# Mutating an antibody Fv against a Thiocapsa rosea UDP binding domain-containing protein

The starting design is an antibody Fv whose heavy chain (HC) and light chain (LC) both meet the target, a UDP binding domain-containing protein from Thiocapsa rosea.

Target sequence: MLNNSIGVCNSRVLVLGFAFKENCPDLRNTRVIDIIQALREYNIAVDCYDPWIDRTEAKQEYGLDCLPEAPAPGSYDAVILAVAHRDFIAMGATGIRNWAKPTSILYDVKSVLPVGSVDGRL

Starting design: VH: EVQLQQSGAELVKPGASVKLSCTASGFTYTNFYIHWVKQRPEQGLEWIGRINMKYGTIKYDPKFQGKATITADTSSNTAYLQLSSLTSEDTAVYYCAREGEDVYWGQGTTLTVSS VL: DIVLTQSQKFMSTSVGDRVSVTCKASQNVSYFLAWYQQKPGQSPKALIYSARARESGVPDRFTGSGSGTDFTLTISNVQSEDLAEYFCQQYNRLPFTFGGGTKLEIK

Here is the predicted structure of the unmutated complex.
């Protein structure tokens, strides 16, 4: 699952994207909830940010409180790109890493960022 | 191609209500947002709110709650903007815009509120 | 609400020149800023999303830059058809808000 140097119990992880697919507000049948739940079973603090979805619906359907806006820079130990929304692609690995601490891990679940720019592909 | 067709210009009296429409075409899915935007020359563009055309959930700018009511008919891909208790401040061009894979704007509807 | 300020309401330029339209946000909006073009008598047209990505069909002479609070739309090799008003819009936080606009005049 996670095979890195970050302390699991004290880690803060940002999951980018919650929608079922990219560039769409549809969150029915999303598998991203499984990723979030698995991380939380390891007592990892997980925030989810998706600029496309309806936060009220995410709360109603999945009990998930997504961030209302982009988080502060330097806030996370790891970032997981779970849905390849065009905004995230446009930011690139460099832009996404701005949300993470300097010694952080970026996982590209969708394999849409340049290979040398990410730390892992799930 | 994707098109947003808005209803025609309206001339109405203060105190009345009006219902503007926006019909989206050129695609076959219902999973997108329709936004409503007000434009006045000196106040520029103001976001009124949006509706999720698949789920019917609505968000408003608080400044327009009580003034604006957004509804939709998903079978016809039509969103509506109802404006109540009209005053001269409601005179503007009203646009709808589709937010989905791309962003498209309708042609606008001119509303004139005059005694 | 996040206020977007476009300090120059009017700008004048010549065909072939390079011009920059600025937008300043009252709060950090990350990269979630769009640019729109509105030609006289027309509805807005999307140019830039995510601060710097061009929408489909937008000429590469239009470039966006910046993040956080300070943003710029640059038009290189200005053409006569670029006569328009240009608006920034943030979509980081509801309610979405627009800049006041910058009218570009071509001499």
């Amino acid at each position: 699952m996670l095979n890195n140097s970050i302390g699991v119990c004290n880690s803060r992880v940002l999951v980018l994207g919650f929608a079922f697919k990219e560039n769409c507000p549809d969150l029915r049948n999303t598998r991203v909830i499984d990723i979030i739940q698995a991380l939380r079973e390891y007592n990892i603090a997980v925030d989810c940010y998706d600029p496309w979805i309806d936060r009220t619906e995410a709360k109603q359907e999945y009990g998930l409180d997504c961030l209302p806006e982009a988080p502060a820079p330097g806030s996370y130990d790891a970032v997981i790109l779970a849905v390849a929304h065009r905004d995230f692609i446009a930011m690139g690995a460099t832009g996404i890493r701005n949300w993470a601490k300097p010694t952080s891990i970026l996982y590209d679940v969708k394999s849409v960022l340049p290979v040398g720019s990410v730390d892992g592909r799930l | 191609e994707v098109q947003l067709q808005q209803s025609g210009a309206e001339l109405v009296k203060p105190g009345a209500s009006v219902k503007l429409s926006c019909t989206a075409s050129g695609f076959t899915y219902t999973n997108f947002y329709i936004h409503w935007v007000k434009q006045r020359p000196e106040q520029g563009l103001e976001w009124i709110g949006r509706i999720n055309m698949k789920y019917g959930t609505i968000k408003y700018d608080p400044k327009f709650q009580g003034k604006a009511t957004i509804t939709a008919d998903t079978s016809s891909n039509t969103a509506y903007l109802q404006l109540s208790s009209l005053t001269s401040e409601d005179t503007a061009v009203y646009y709808c815009a589709r937010e989905g894979e791309d962003v498209y704007w309708g042609q606008g509807t001119t509303l004139t509120v005059s005694s | 609400d996040i206020v977007l300020t476009q300090s120059q309401k009017f700008m004048s330029t010549s065909v072939g020149d390079r011009v920059s339209v600025t937008c300043k946000a009252s709060q950090n909006v990350s990269y979630f800023l769009a640019w729109y073009q509105q030609k006289p008598g027309q509805s807005p047209k999307a140019l830039i999303y995510s601060a710097r990505a061009r929408e489909s069909g937008v000429p590469d002479r239009f470039t966006g830059s910046g993040s956080g609070t300070d943003f710029t739309l640059t038009i290189s090799n200005v053409q006569s058809e670029d006569l328009a008003e240009y608006f920034c819009q943030q979509y980081n936080r509801l309610p979405f808000t627009f800049g006041g606009g910058t009218k570009l005049e071509i001499k």

Every structure and binding outcome here is computed, not measured. Numbering is sequential along each chain.

The HC lies against target Pro25, Asp26 and the stretch from Trp52 to Glu57. The LC sets aromatic rings against target Pro51, Met91 and Trp99, with polar contacts to target Glu69, Arg86 and Asp87. This design is the first running best.

## HC V103A + LC N92T

HC V103A + LC N92T, placed in the running best, shifts predicted binding very unfavorably. In CDR-L3, LC Asn92 hydrogen-bonds to the target Ala70 backbone, which a shorter threonine may not reach. HC Val103 only grazes target Arg86. The mutant has no reliable pose, and neither mutation can be singled out.

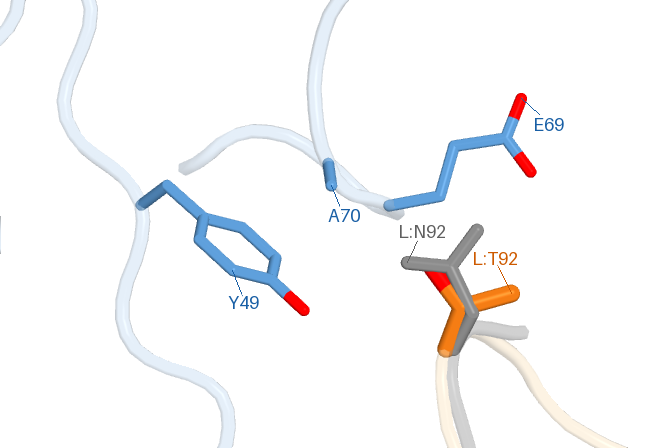
LC N92T near target Tyr49, Glu69 and Ala70, with the old side chain gray, the new one orange and target residues blue. Here and below, any dashes link polar atoms that lie close in one sampled model; the discussion ignores those that don't recur across predictions.

## HC F32L + LC S50V + LC N92K

The predicted effect of this combination is strongly detrimental, and no dependable pose remains. HC Phe32 hardly meets target Pro25, but LC Ser50 in CDR-L2 hydrogen-bonds to the target Asp87 backbone. Valine lacks that hydroxyl, and LC Asn92 is replaced too, so lost polar contacts are plausible causes.

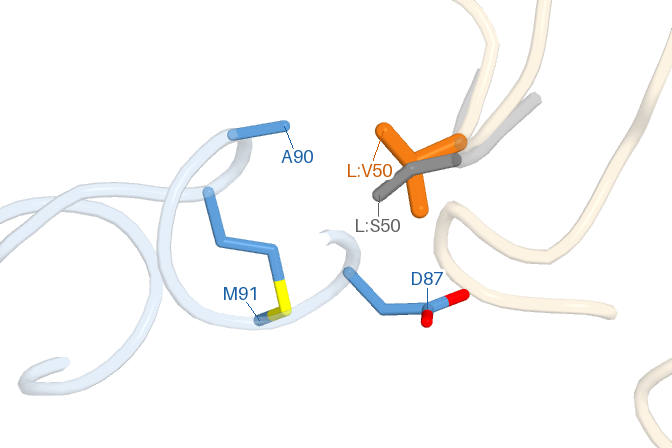
LC S50V near target Asp87, Ala90 and Met91.

## HC T57R + HC E99V + LC Y49Q

The computed binding outlook here is very negative. HC Thr57 hydrogen-bonds to target Asp54, HC Glu99 brushes target Trp52, and LC Tyr49 packs against target Arg86. Arginine might suit the acidic neighborhood, but without a credible pose its contribution is unknown.

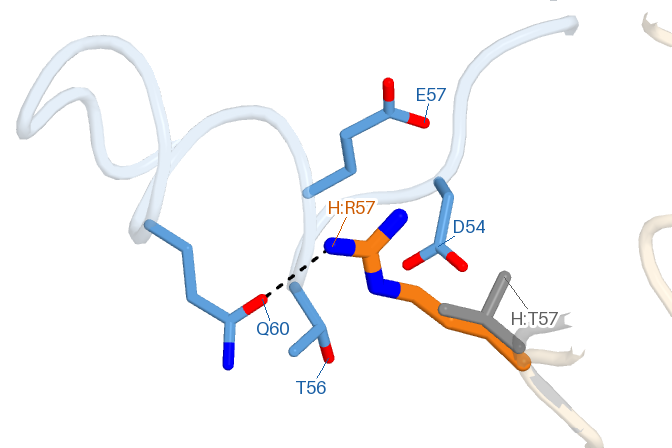
HC T57R near target Asp54, Thr56, Glu57 and Gln60.

## HC E101D + LC S50D

Of the running best and this mutant, the better predicted binder is the running best, by far. HC Glu101 in CDR-H3 touches the target only lightly. Aspartate at LC position 50 would put a negative charge beside target Asp87, so repulsion may contribute, though the mutant's placement is uncertain.

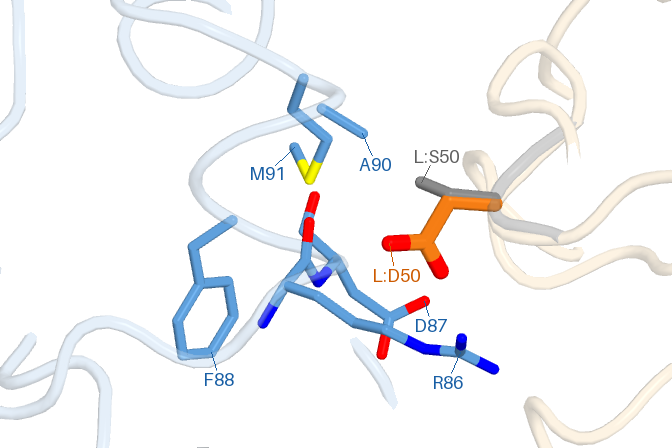
LC S50D, laid onto the earlier design's pose, near target Arg86, Asp87 and Met91.

## LC Y49V

Consider LC Y49V, which is predicted to worsen binding sharply and leaves no reliable pose. Although LC Tyr49 is a framework residue, it lies against target Arg86. A broad aromatic ring can support an arginine in a way that valine probably cannot.

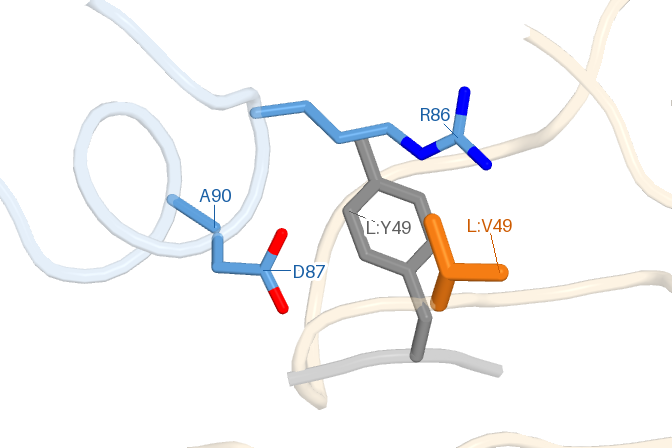
LC Y49V near target Arg86, Asp87 and Ala90.

## HC K54Y + HC Y55R + HC E99I

These mutations leave predicted binding about where it was. In CDR-H2, HC Tyr54 trades lysine's salt bridge to target Asp26 for packing and hydrogen bonding with target Arg28. HC Arg55 gives up tyrosine's contacts with target Asp26 and Arg28 but pairs with target Glu57. HC Ile99 still just grazes target Trp52. Gains and losses may cancel, and the running best stays.

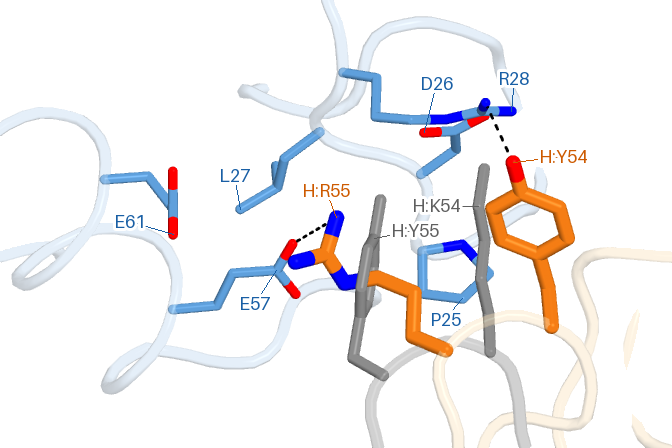
HC Y55R and HC K54Y near target Asp26, Arg28, Glu57 and Glu61.

## LC S30Q + LC A53M

The modelled effect of this pair is highly detrimental, with no settled pose. LC Ser30 skims target Ala70 and Trp99, and LC Ala53 skims target Ala90. Such faint contacts do not explain the result.

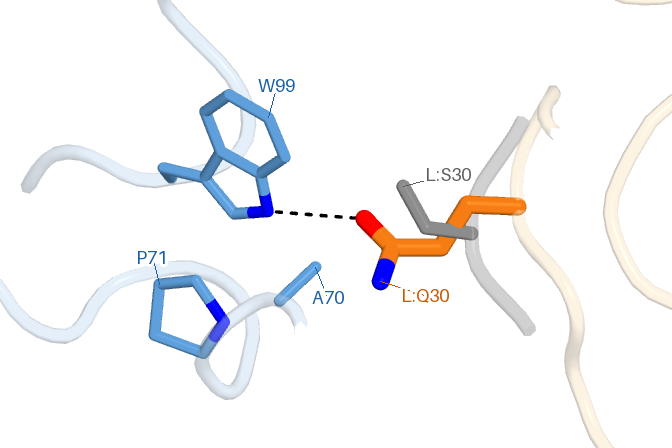
LC S30Q near target Ala70, Pro71 and Trp99.

## LC N92I

The predicted outlook for LC N92I is strongly negative, again without a trustworthy pose. Isoleucine's side chain cannot hydrogen-bond to the target Ala70 backbone. This isolated change, consistent with the threonine and lysine mutants, suggests that the site needs asparagine's particular reach and polarity.

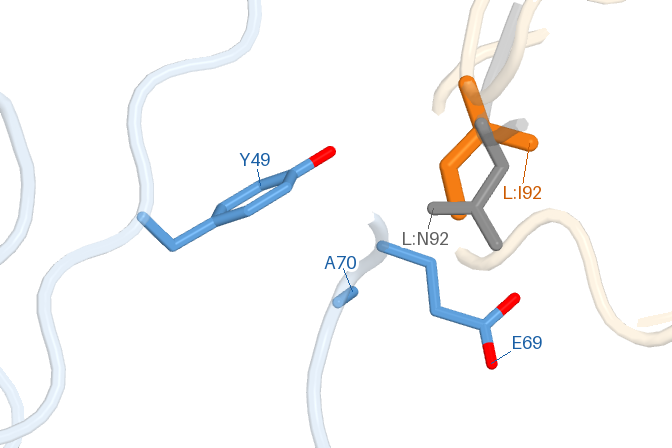
LC N92I near target Tyr49, Glu69 and Ala70.

## LC Y31L + LC F32Y + LC Y49H

Between this mutant and the running best, the prediction heavily favors the running best. LC Tyr31 packs against target Met91 and hydrogen-bonds to target Asn98, while LC Phe32 nestles among target Tyr49, Pro51 and Trp99. The ring against target Arg86 also shrinks. No reliable pose emerges, and any of these changes could be responsible.

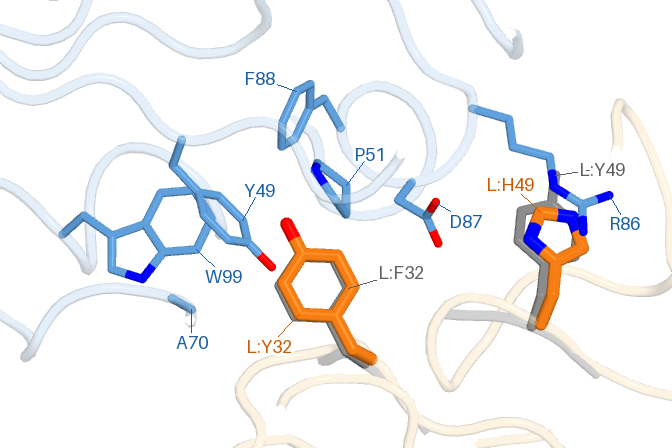
LC F32Y and LC Y49H, laid onto the earlier design's pose, near target Pro51, Arg86 and Trp99.

## HC F32Q + HC N52D + LC N28Q

Consider this combination, which is expected to leave binding roughly alone. Before and after, the HC positions only brush target Pro25, and the LC position brushes target Pro73. HC Tyr33 gains packing with target Trp52, while HC Thr57 loses its hydrogen bond to target Asp54. The running best is unchanged.

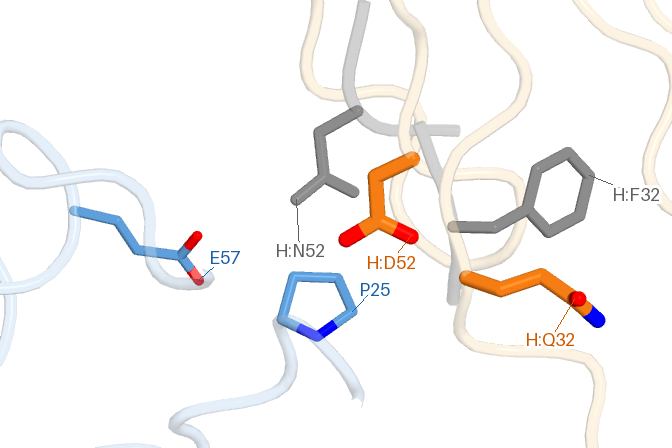
HC N52D and HC F32Q near target Pro25 and Glu57.

## HC T30N + HC Y55R

This pair shifts predicted binding favorably and becomes the running best. HC Arg55 trades tyrosine's hydrogen bond to target Asp26 for salt bridges with the helical target Glu57 and Glu61. HC Tyr29 gains packing with target Lys21, although HC Lys54 leaves target Asp26 and nears the like-charged target Arg28.

HC position 30 has no steady contact either way, making charge pairing the likelier explanation. However, HC Y55R is never tested alone, and its earlier combination is neutral.

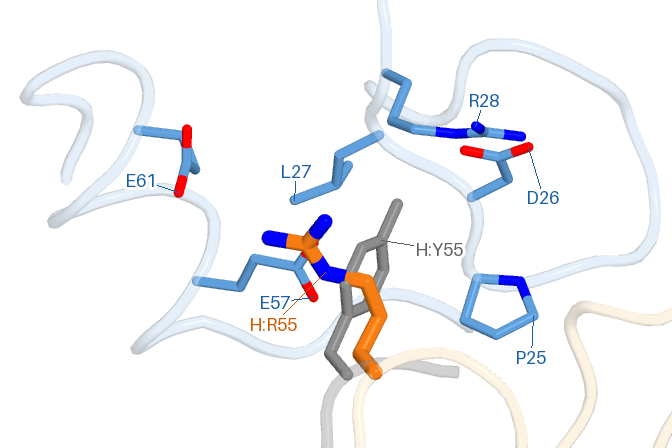
HC Y55R near target Asp26, Arg28, Glu57 and Glu61.

## HC E99M

The predicted effect of HC E99M is favorable, and it is carried forward. In the running best, HC Glu99 in CDR-H3 now packs against target Trp52. Methionine keeps that contact without the charge, which probably suits the indole ring. The earlier valine and isoleucine came with other mutations, so whether any nonpolar residue would serve is unclear. HC Tyr33 also gains contacts with target Asp54 and Glu57, while HC Tyr29 and Asn31 lose contacts with target Asp26.

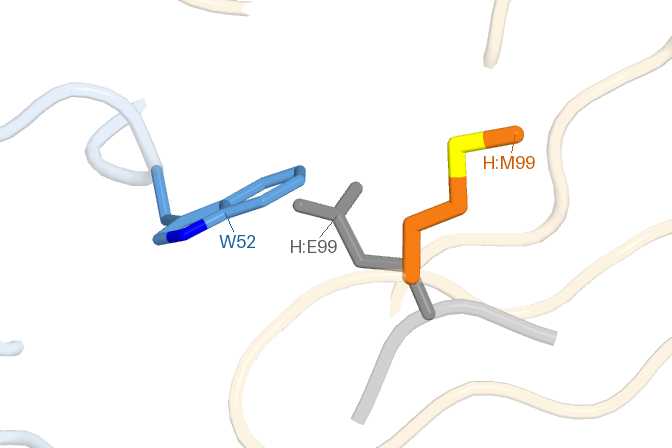
HC E99M beside target Trp52.

## HC Y33L + LC S30F + LC R52T

The computed outlook for this set is positive, and it becomes the running best. In CDR-L1, LC Phe30 packs against target Ala70, Pro73 and Trp99, a nonpolar patch that serine scarcely reaches. HC Leu33 surrenders tyrosine's contacts with target Glu57, while HC Asn31 gains a hydrogen bond there and HC Asn52 gains one to target Asp54. LC position 52 has no steady contact before or after. The new ring is a plausible contributor, but the credit cannot be divided.

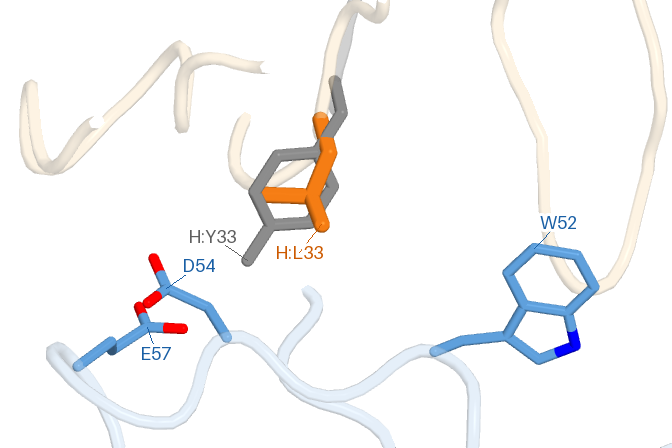
HC Y33L near target Trp52, Asp54 and Glu57.

## HC Y29S + HC G100S

Of this mutant and the running best, the running best is predicted to bind far better. HC Ser29 loses tyrosine's packing with target Lys21. Where glycine makes only light contact, HC Ser100 packs against target Trp52 and its backbone hydrogen-bonds to target Arg86. Meanwhile, HC Asn31 loses its bond to target Glu57, and HC Glu101 leaves target His85.

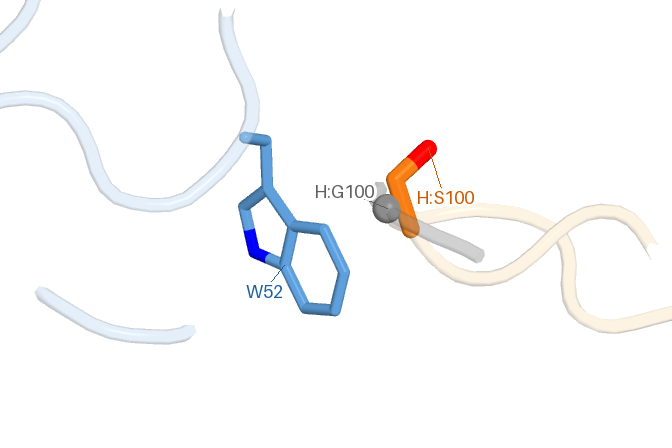
HC G100S beside target Trp52.

## HC G100S

Consider HC G100S alone, which also greatly worsens predicted binding. Serine again meets target Trp52, but HC Tyr29 leaves target Lys21, HC Asn31 loses its bond to target Glu57, and LC Tyr91 leaves target Pro51. CDR-H3 may need glycine's small size or backbone freedom for both chains to seat properly.

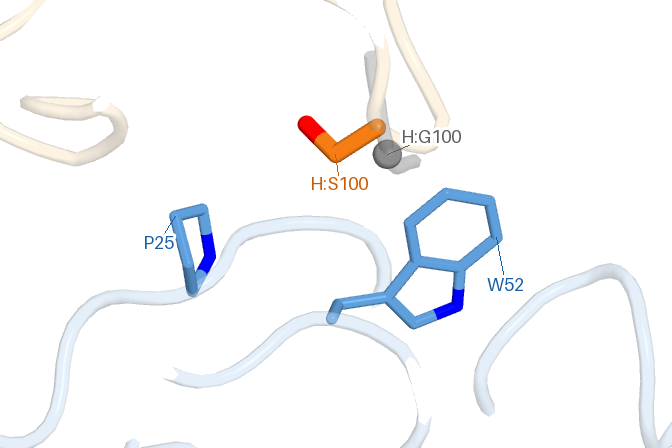
HC G100S near target Pro25 and Trp52.

## LC F96Y

LC F96Y shifts predicted binding unfavorably. The CDR-L3 ring still packs against target Trp52, and its new hydroxyl hydrogen-bonds to the target Pro51 backbone. HC Glu101 gains contacts with target Arg86, but the bond between HC Asn31 and target Glu57 disappears again. Accommodating the hydroxyl may nudge the HC out of position.

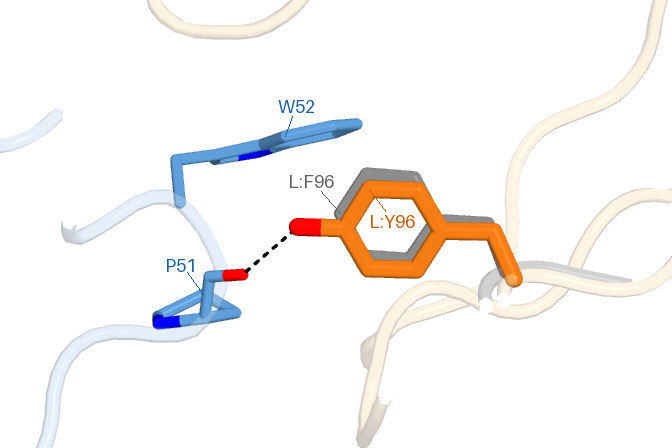
LC F96Y near target Pro51 and Trp52.

## The final design and what the target wants

The overall best carries HC T30N + HC Y33L + HC Y55R + HC E99M + LC S30F + LC R52T. It is predicted to bind far better than the start, with a confidently modelled interface.

Final design: VH: EVQLQQSGAELVKPGASVKLSCTASGFTYNNFLIHWVKQRPEQGLEWIGRINMKRGTIKYDPKFQGKATITADTSSNTAYLQLSSLTSEDTAVYYCARMGEDVYWGQGTTLTVSS VL: DIVLTQSQKFMSTSVGDRVSVTCKASQNVFYFLAWYQQKPGQSPKALIYSATARESGVPDRFTGSGSGTDFTLTISNVQSEDLAEYFCQQYNRLPFTFGGGTKLEIK

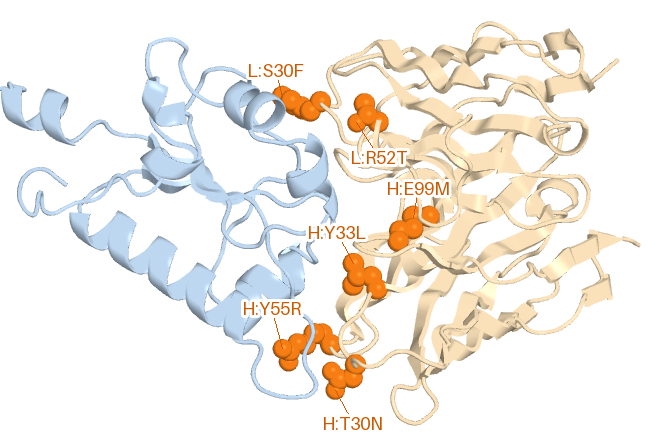
The whole final complex, with the target pale blue, the binder pale orange and side chains that differ from the start as orange spheres.

The predictions favor positive and polar HC side chains facing the target's acidic residues. HC Arg55 pairs with target Glu22, Glu57 and Glu61, HC Lys54 with target Glu22, and HC Arg50 with target Asp54, supported by hydrogen bonds from HC Asn31, Asn52 and Thr57.

Around target Trp52, they favor nonpolar HC Met99 and LC Phe96, with glycine at HC position 100. Aromatic LC Phe30, Tyr31 and Phe32 cover the patch formed by target Pro51, Pro73, Met91 and Trp99. LC Tyr49 supports target Arg86, LC Ser50 and Tyr91 hydrogen-bond to target Asp87, and LC Asn92 bonds to target Tyr49 and the Ala70 backbone.

The clearest changes to avoid, each predicted to hurt on its own, are LC Y49V, LC N92I, HC G100S and LC F96Y. Replacing LC Ser50 also looks risky, though it is tested only in combination. In these models, an added contact is no gain if it unsettles the rest of the interface.